# Designing a minibinder against an Actinomycetes cyclic nucleotide-binding domain-containing protein

Target sequence: MSTLLVGACPGPPVCAGVHTYLFVDGLDVVARSDGRMAGLGPGRLLGPGGPLYPTDRPRTVEVAAQERPDPGPDRLTVRIGLRGGTVIWSGLMYPGPDGGPVEEVRFRLEQYLGEIERACAAARVHP

Starting binder: SKFPGYKFDYQDFKKQGVKIASFTKGNLIIMVRKMYDGEIWVLVFDFDDHKSVMVPENSDDLKDELIKNGFTNLADEIIEIKKELVKKVLQ

A model of the two together, with the target as the first chain:
Amino acid sequence: MSTLLVGACPGPPVCAGVHTYLFVDGLDVVARSDGRMAGLGPGRLLGPGGPLYPTDRPRTVEVAAQERPDPGPDRLTVRIGLRGGTVIWSGLMYPGPDGGPVEEVRFRLEQYLGEIERACAAARVHP
Amino acid sequence: SKFPGYKFDYQDFKKQGVKIASFTKGNLIIMVRKMYDGEIWVLVFDFDDHKSVMVPENSDDLKDELIKNGFTNLADEIIEIKKELVKKVLQ
Repeated sequence: MSTLLVGACPGPPVCAGVHTYLFVDGLDVVARSDGRMAGLGPGRLLGPGGPLYPTDRPRTVEVAAQERPDPGPDRLTVRIGLRGGTVIWSGLMYPGPDGGPVEEVRFRLEQYLGEIERACAAARVHP
Repeated sequence: SKFPGYKFDYQDFKKQGVKIASFTKGNLIIMVRKMYDGEIWVLVFDFDDHKSVMVPENSDDLKDELIKNGFTNLADEIIEIKKELVKKVLQ
């Protein structure tokens, strides 16, 4: 089981605005997937009942976008599913700590929901 | 290791011209990013109280920003960690 940490912070000036950062076991999974991507704003991801909440059916969720429009794919997605007490992220691939690809991440539902709710509350107070 | 309890991570995105190095201890993440334009940025997150700092690497303000944002007891340690991370992204 992995641990999710979610935060909102201004990006470097080339990534204007406030971005949502997603850390899995201390790794910035957006940046590790594609160094040009920046997390979507907290208004998109950390609103009440927002897209990071798991649902009965798996859903594909946009979590980041390329800051400069170029030809080709300009967004990063993760498929979020729920199986019993386990939240499952799939479809977001990144190099793991040992360099091998991570293709699936599993979280305990209680920790996952607690972190999403904490991040949402923090985003309202400290935009 | 130099920083007991911290996990080190380093990624070189050669195609994008971006390098990212971090040390993580529990809910504390210190990260240095070398951007494609050569600018180096320091990000510090503490997820216990949702505290964060972001400054350019060459800023004289890092210690003052850390203290202002509630990292007073860790500021000197974070600055030493940042120095090591900067070495990693400059190599």

All structures and binding changes described here are computational predictions, not experimental observations.

## D to Q at position 9

What verdict does this change earn? Neutral; predicted binding is flat. Uncharged glutamine gives up the salt bridge to target R32, keeps contact with target L27 and reaches D25. The binder shifts and makes other contacts, which may compensate. The starting design remains the parent, on which the next variant is built.

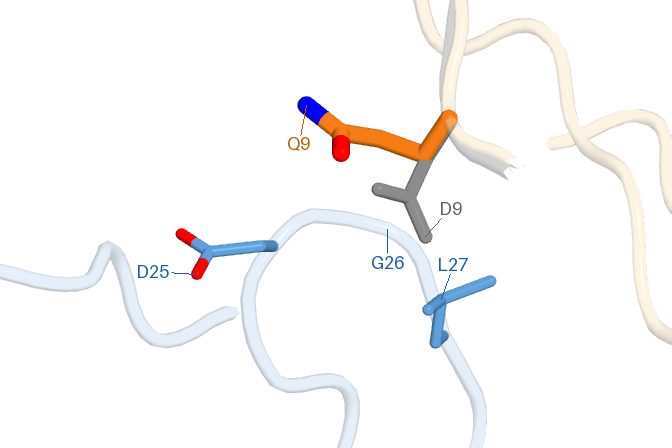
D to Q at position 9, with the old binder laid onto the new pose: old side chain gray, new one orange, and target D25, G26 and L27 blue. The close-ups each come from a single predicted structure, whose polar contacts are dashed; only those that persist from model to model count as bonds in the text.

## D to E at position 9, F to G at 47, D to S at 48, M to I at 54

How does this variant compare with the parent? Its predicted affinity falls far short, and no reliable pose emerges. In the parent, F47 lies against target L5, V6, G7 and F23. Glycine removes that ring, a plausible cause, though the four changes cannot be separated.

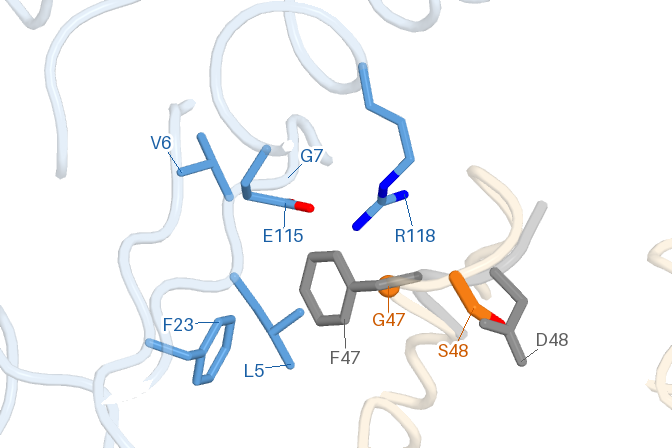
F to G at position 47 and D to S at 48, laid onto the parent's pose near target L5, F23 and R118.

## F to N at position 13

Would this variant bind less well than the parent? Yes, it is predicted to. Binder F13 rests on target A31, R32 and G35, whereas the variant cannot be placed with confidence. Small, polar asparagine probably covers this patch poorly.

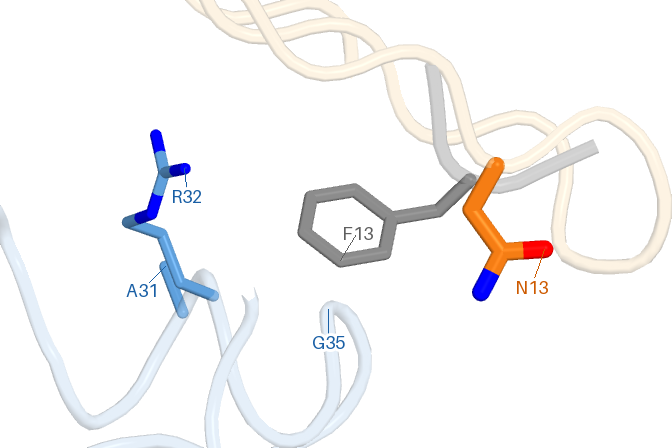
F to N at position 13, laid onto the parent's pose near target A31, R32 and G35.

## I to R at position 29

Does this change make the binder less effective? Yes, far less in the prediction, with no dependable pose. Binder I29 makes a hydrophobic contact with target F23. Arginine likely forces a charge into a spot where it must shed water.

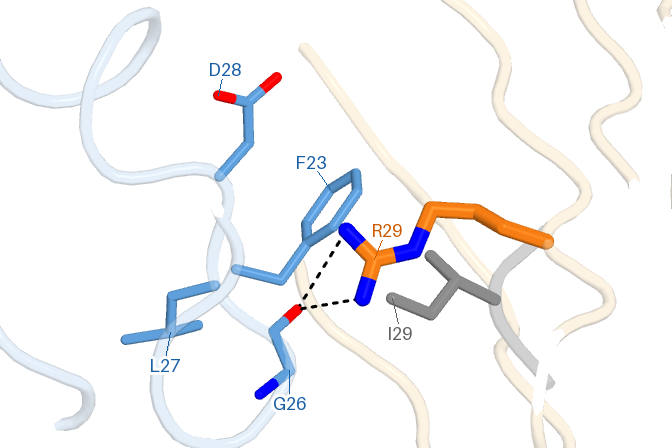
I to R at position 29, near target F23 and D28.

## F to W at position 47

What is the verdict on a larger ring here? Unfavourable; predicted binding goes down, and the pose becomes uncertain. Tryptophan is still aromatic, so the target surface formed by L5, V6, G7 and F23 seems to prefer phenylalanine's size and shape.

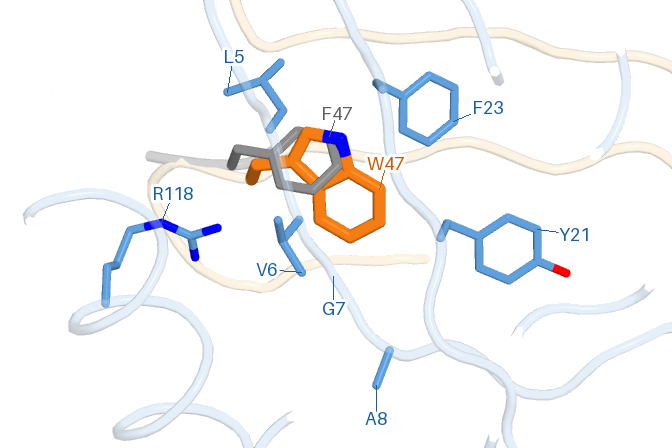
F to W at position 47, near target L5, V6, G7 and F23.

## F to I at position 45, F to W at 47

How does this pair measure up to the parent? It falls far short in modelled affinity, without a settled pose. The drop exceeds that for tryptophan alone, implicating position 45. Branched isoleucine probably cannot replace the flat ring that binder F45 lays on target C9, Y21 and F23.

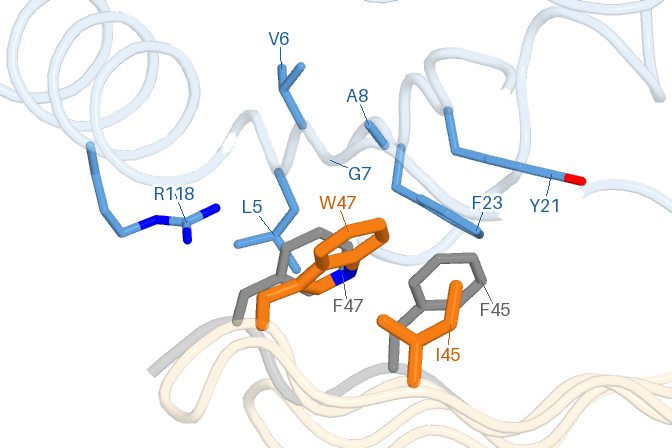
F to I at position 45 and F to W at 47, near target G7, Y21 and F23.

## Y to E at position 36

Would this variant bind more weakly than the parent? Yes, computed binding is weaker and the placement unreliable. Binder Y36 touches target V14 and R68. Glutamate removes the ring but could in principle pair with that arginine, so the contacts do not clearly explain the loss.

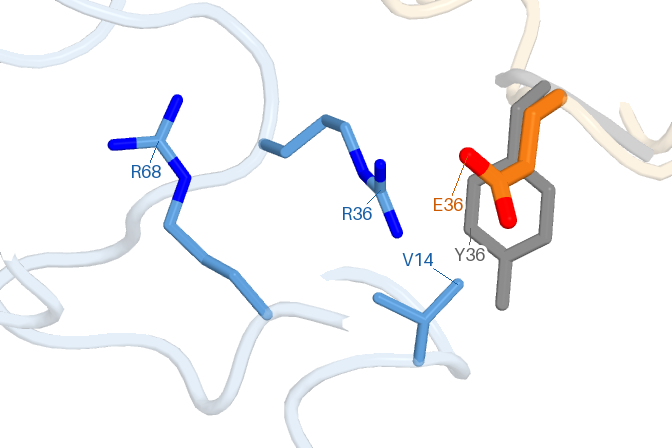
Y to E at position 36, near target V14, R36 and R68.

## Q to S at position 16, T to S at 24, F to G at 47, H to L at 50

Do these changes make the binder less effective? Yes, predicted binding declines, and no clear pose is found. The F47 ring is missing again, but the parent's contacts from Q16, T24 and H50 to target R36, G26 and A122 are also at stake.

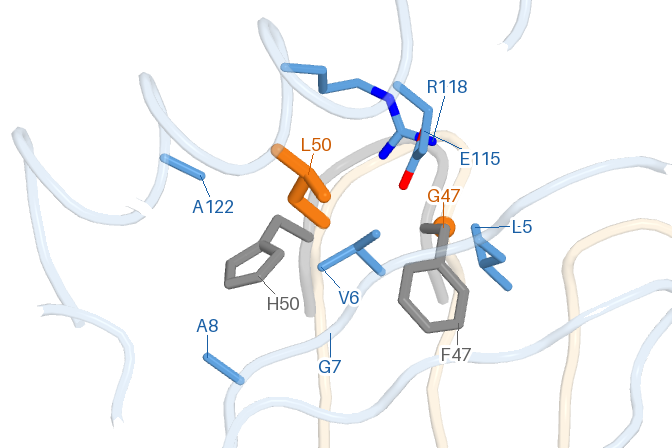
F to G at position 47 and H to L at 50, near target L5, R118 and A122.

## Q to Y at position 16, G to W at 26, Y to H at 36, W to F at 41

What verdict would you give this set? Neutral; modelled binding is about level, and the parent stays. Binder Y16 adds contact with target D34, while H36 loses target V14 but hydrogen-bonds to R68. Binder F41 still covers target P12 and P13, and W26 only grazes target L5. Largely preserved contacts may explain the tolerance.

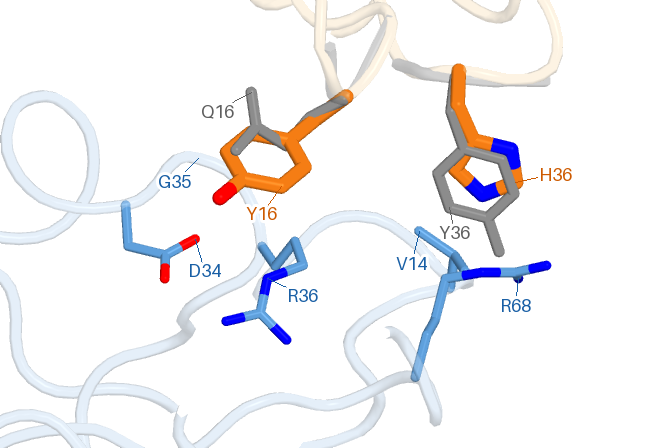
Q to Y at position 16 and Y to H at 36, near target D34, R36 and R68.

## M to E at position 31, P to S at 56

How does this variant's affinity compare with the parent's? It is predicted to be far higher, and the variant becomes the parent. Binder E31 loses methionine's contact with target F23 and sits near target D28, a like charge, while position 56 makes no lasting contact before or after. Elsewhere, binder L43 gains target C9, F45 gains target G7, and H50 moves from target A122 to R118. Better seating may contribute, but the changed residues' own contacts do not explain the gain.

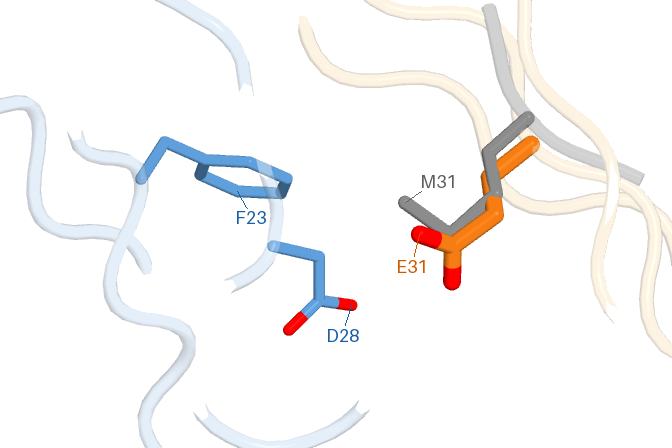
M to E at position 31, near target F23 and D28.

## T to S at position 24, F to G at 47, H to L at 50, S to A at 52

Would this variant bind less well than the new parent? Yes, far less well by prediction, with no trustworthy pose. Besides the F47 ring, it removes the side chains with which binder H50 and S52 can hydrogen-bond to target R118 and the A8 backbone. Their separate costs are unknown.

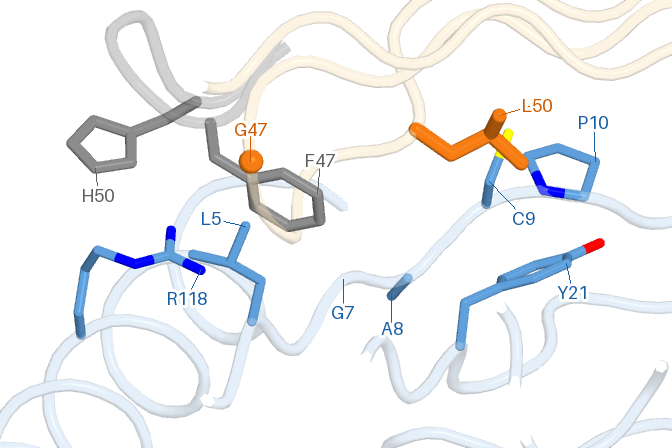
F to G at position 47 and H to L at 50, laid onto the parent's pose near target L5, A8 and R118.

## L to R at position 43, F to I at 45, F to I at 47, S to M at 52

Does this combination render the binder less effective? Yes, computed binding drops sharply and the pose is unresolved. Binder L43, F45 and F47 cover a largely nonpolar target surface including L5, C9, Y21 and F23. Adding a charge and removing two rings probably spoils that fit, and M52 may crowd it.

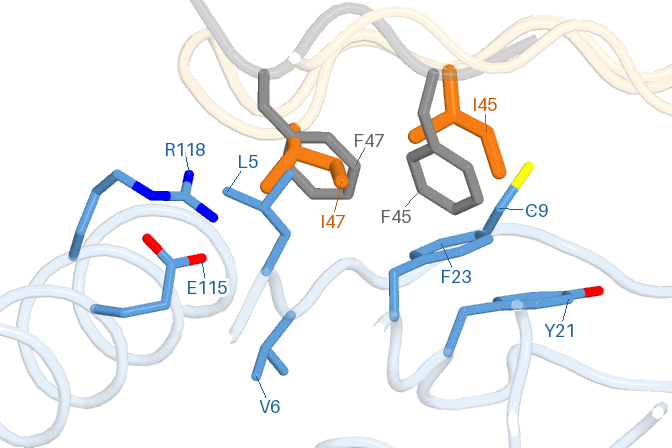
F to I at positions 45 and 47, laid onto the parent's pose near target C9, Y21 and F23.

## S to G at position 52

What is the verdict on removing this side chain? Favourable; predicted binding goes up, and the change is kept. Glycine loses the hydrogen bond to target A8 and only brushes C9. However, binder Q16 now bonds to the target backbone at G35, and binder R33 to that at G35 and M37. The extra room may let the sheet settle differently, outweighing lost contacts around target P12 to V14.

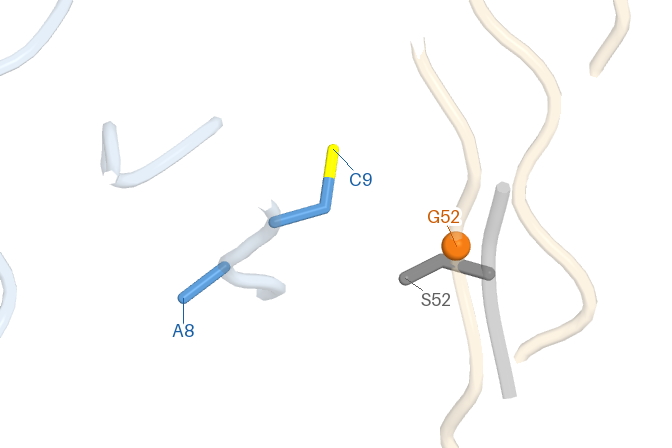
S to G at position 52, near target A8 and C9.

## Q to Y at position 16, M to D at 35, H to L at 50, M to P at 54

How does this variant fare against the parent? It falls far short in predicted affinity, and the binder shifts. Binder Y16 loses the hydrogen bonds to target D34 and G35, L50 lets go of target R118, and D35 hardly reaches the target. Binder P54 touches target C9 instead of G11 and P12. Proline lacks a backbone NH and may distort the strand, though no single cause is isolated.

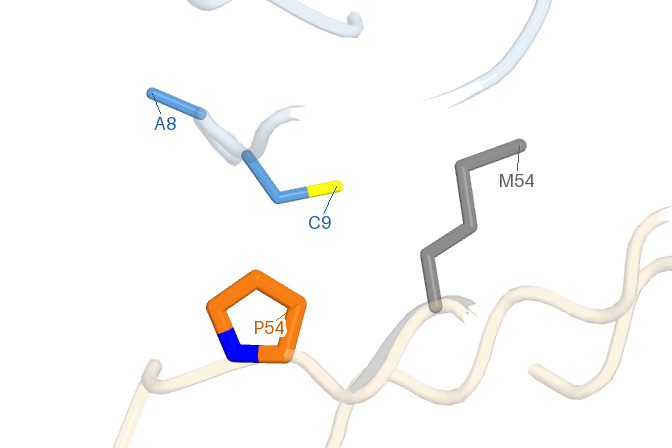
M to P at position 54, with the old binder laid onto the new pose near target A8 and C9.

## F to Y at position 13, I to Y at 20, Y to M at 36, M to H at 54

Would this variant bind less well than the parent? No, it is expected to bind about as well, and the parent stays. Binder Y13 and H54 add hydrogen bonds to the target's R32 backbone and Y21, and Y20 spreads onto target D28 and R32. Meanwhile, binder M36 loses target R68, and F45 loses target Y21 and F23. Gains and losses may cancel.

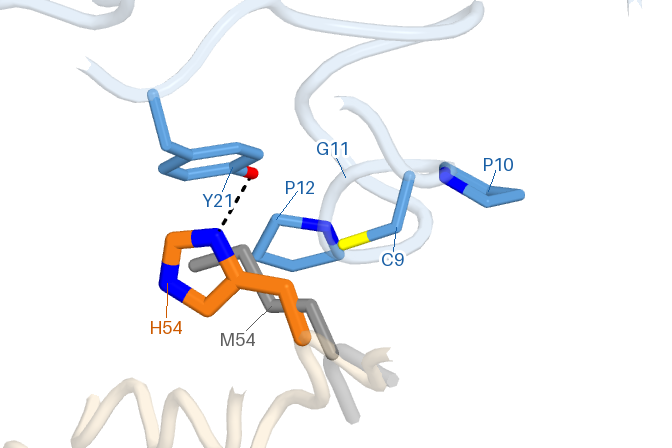
M to H at position 54, near target G11, P12 and Y21.

## K to P at position 14, L to F at 28, M to I at 35, D to S at 48

Do these changes make the binder less effective? No, it is predicted to be more effective, and all four are kept. Binder I35 rests against target G35 and R36, which methionine only skimmed, and the S48 backbone hydrogen-bonds to target R118. Binder P14 and F28 make no persistent target contact, so any effect of theirs is probably indirect. The credit belongs to the set.

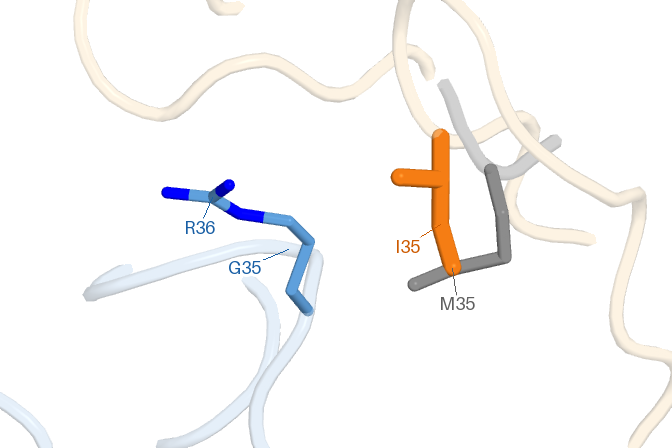
M to I at position 35, near target G35 and R36.

## What the target wants from a binder

The best design is this last variant, with far better predicted binding than the start. It carries P14, F28, E31, I35, S48, G52 and S56.

Final binder: SKFPGYKFDYQDFPKQGVKIASFTKGNFIIEVRKIYDGEIWVLVFDFSDHKGVMVSENSDDLKDELIKNGFTNLADEIIEIKKELVKKVLQ

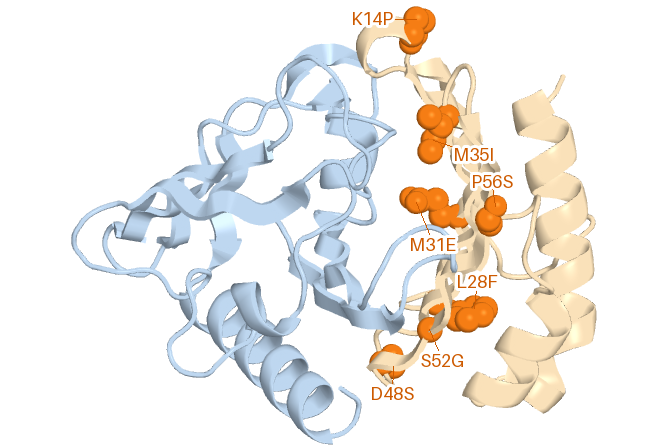
The final complex, with the target pale blue, the binder pale orange and side chains that differ from the start as orange spheres.

The predictions favor a hydrophobic centre: aliphatic side chains at binder positions 29 and 43 and phenylalanines at 45 and 47, covering target L5 to C9, Y21 and F23. They also favor an aromatic ring at binder position 13 against target R32, and glycine over serine at 52.

Around that centre, binder H50 hydrogen-bonds to target R118, and M54 lies along target P10 to P12. Binder R33 pairs with target D28 and bonds to the backbone of G35 and M37. Binder E31 with S56 is favored as a pair, and I35 and S48 only as part of their set.

The changes to avoid are arginine at 29, asparagine at 13, glutamate at 36 and replacement of either central phenylalanine. Arginine at 43, leucine at 50 and proline at 54 are suspect, though they appear only in combinations. The salt bridge from binder D9 appears dispensable.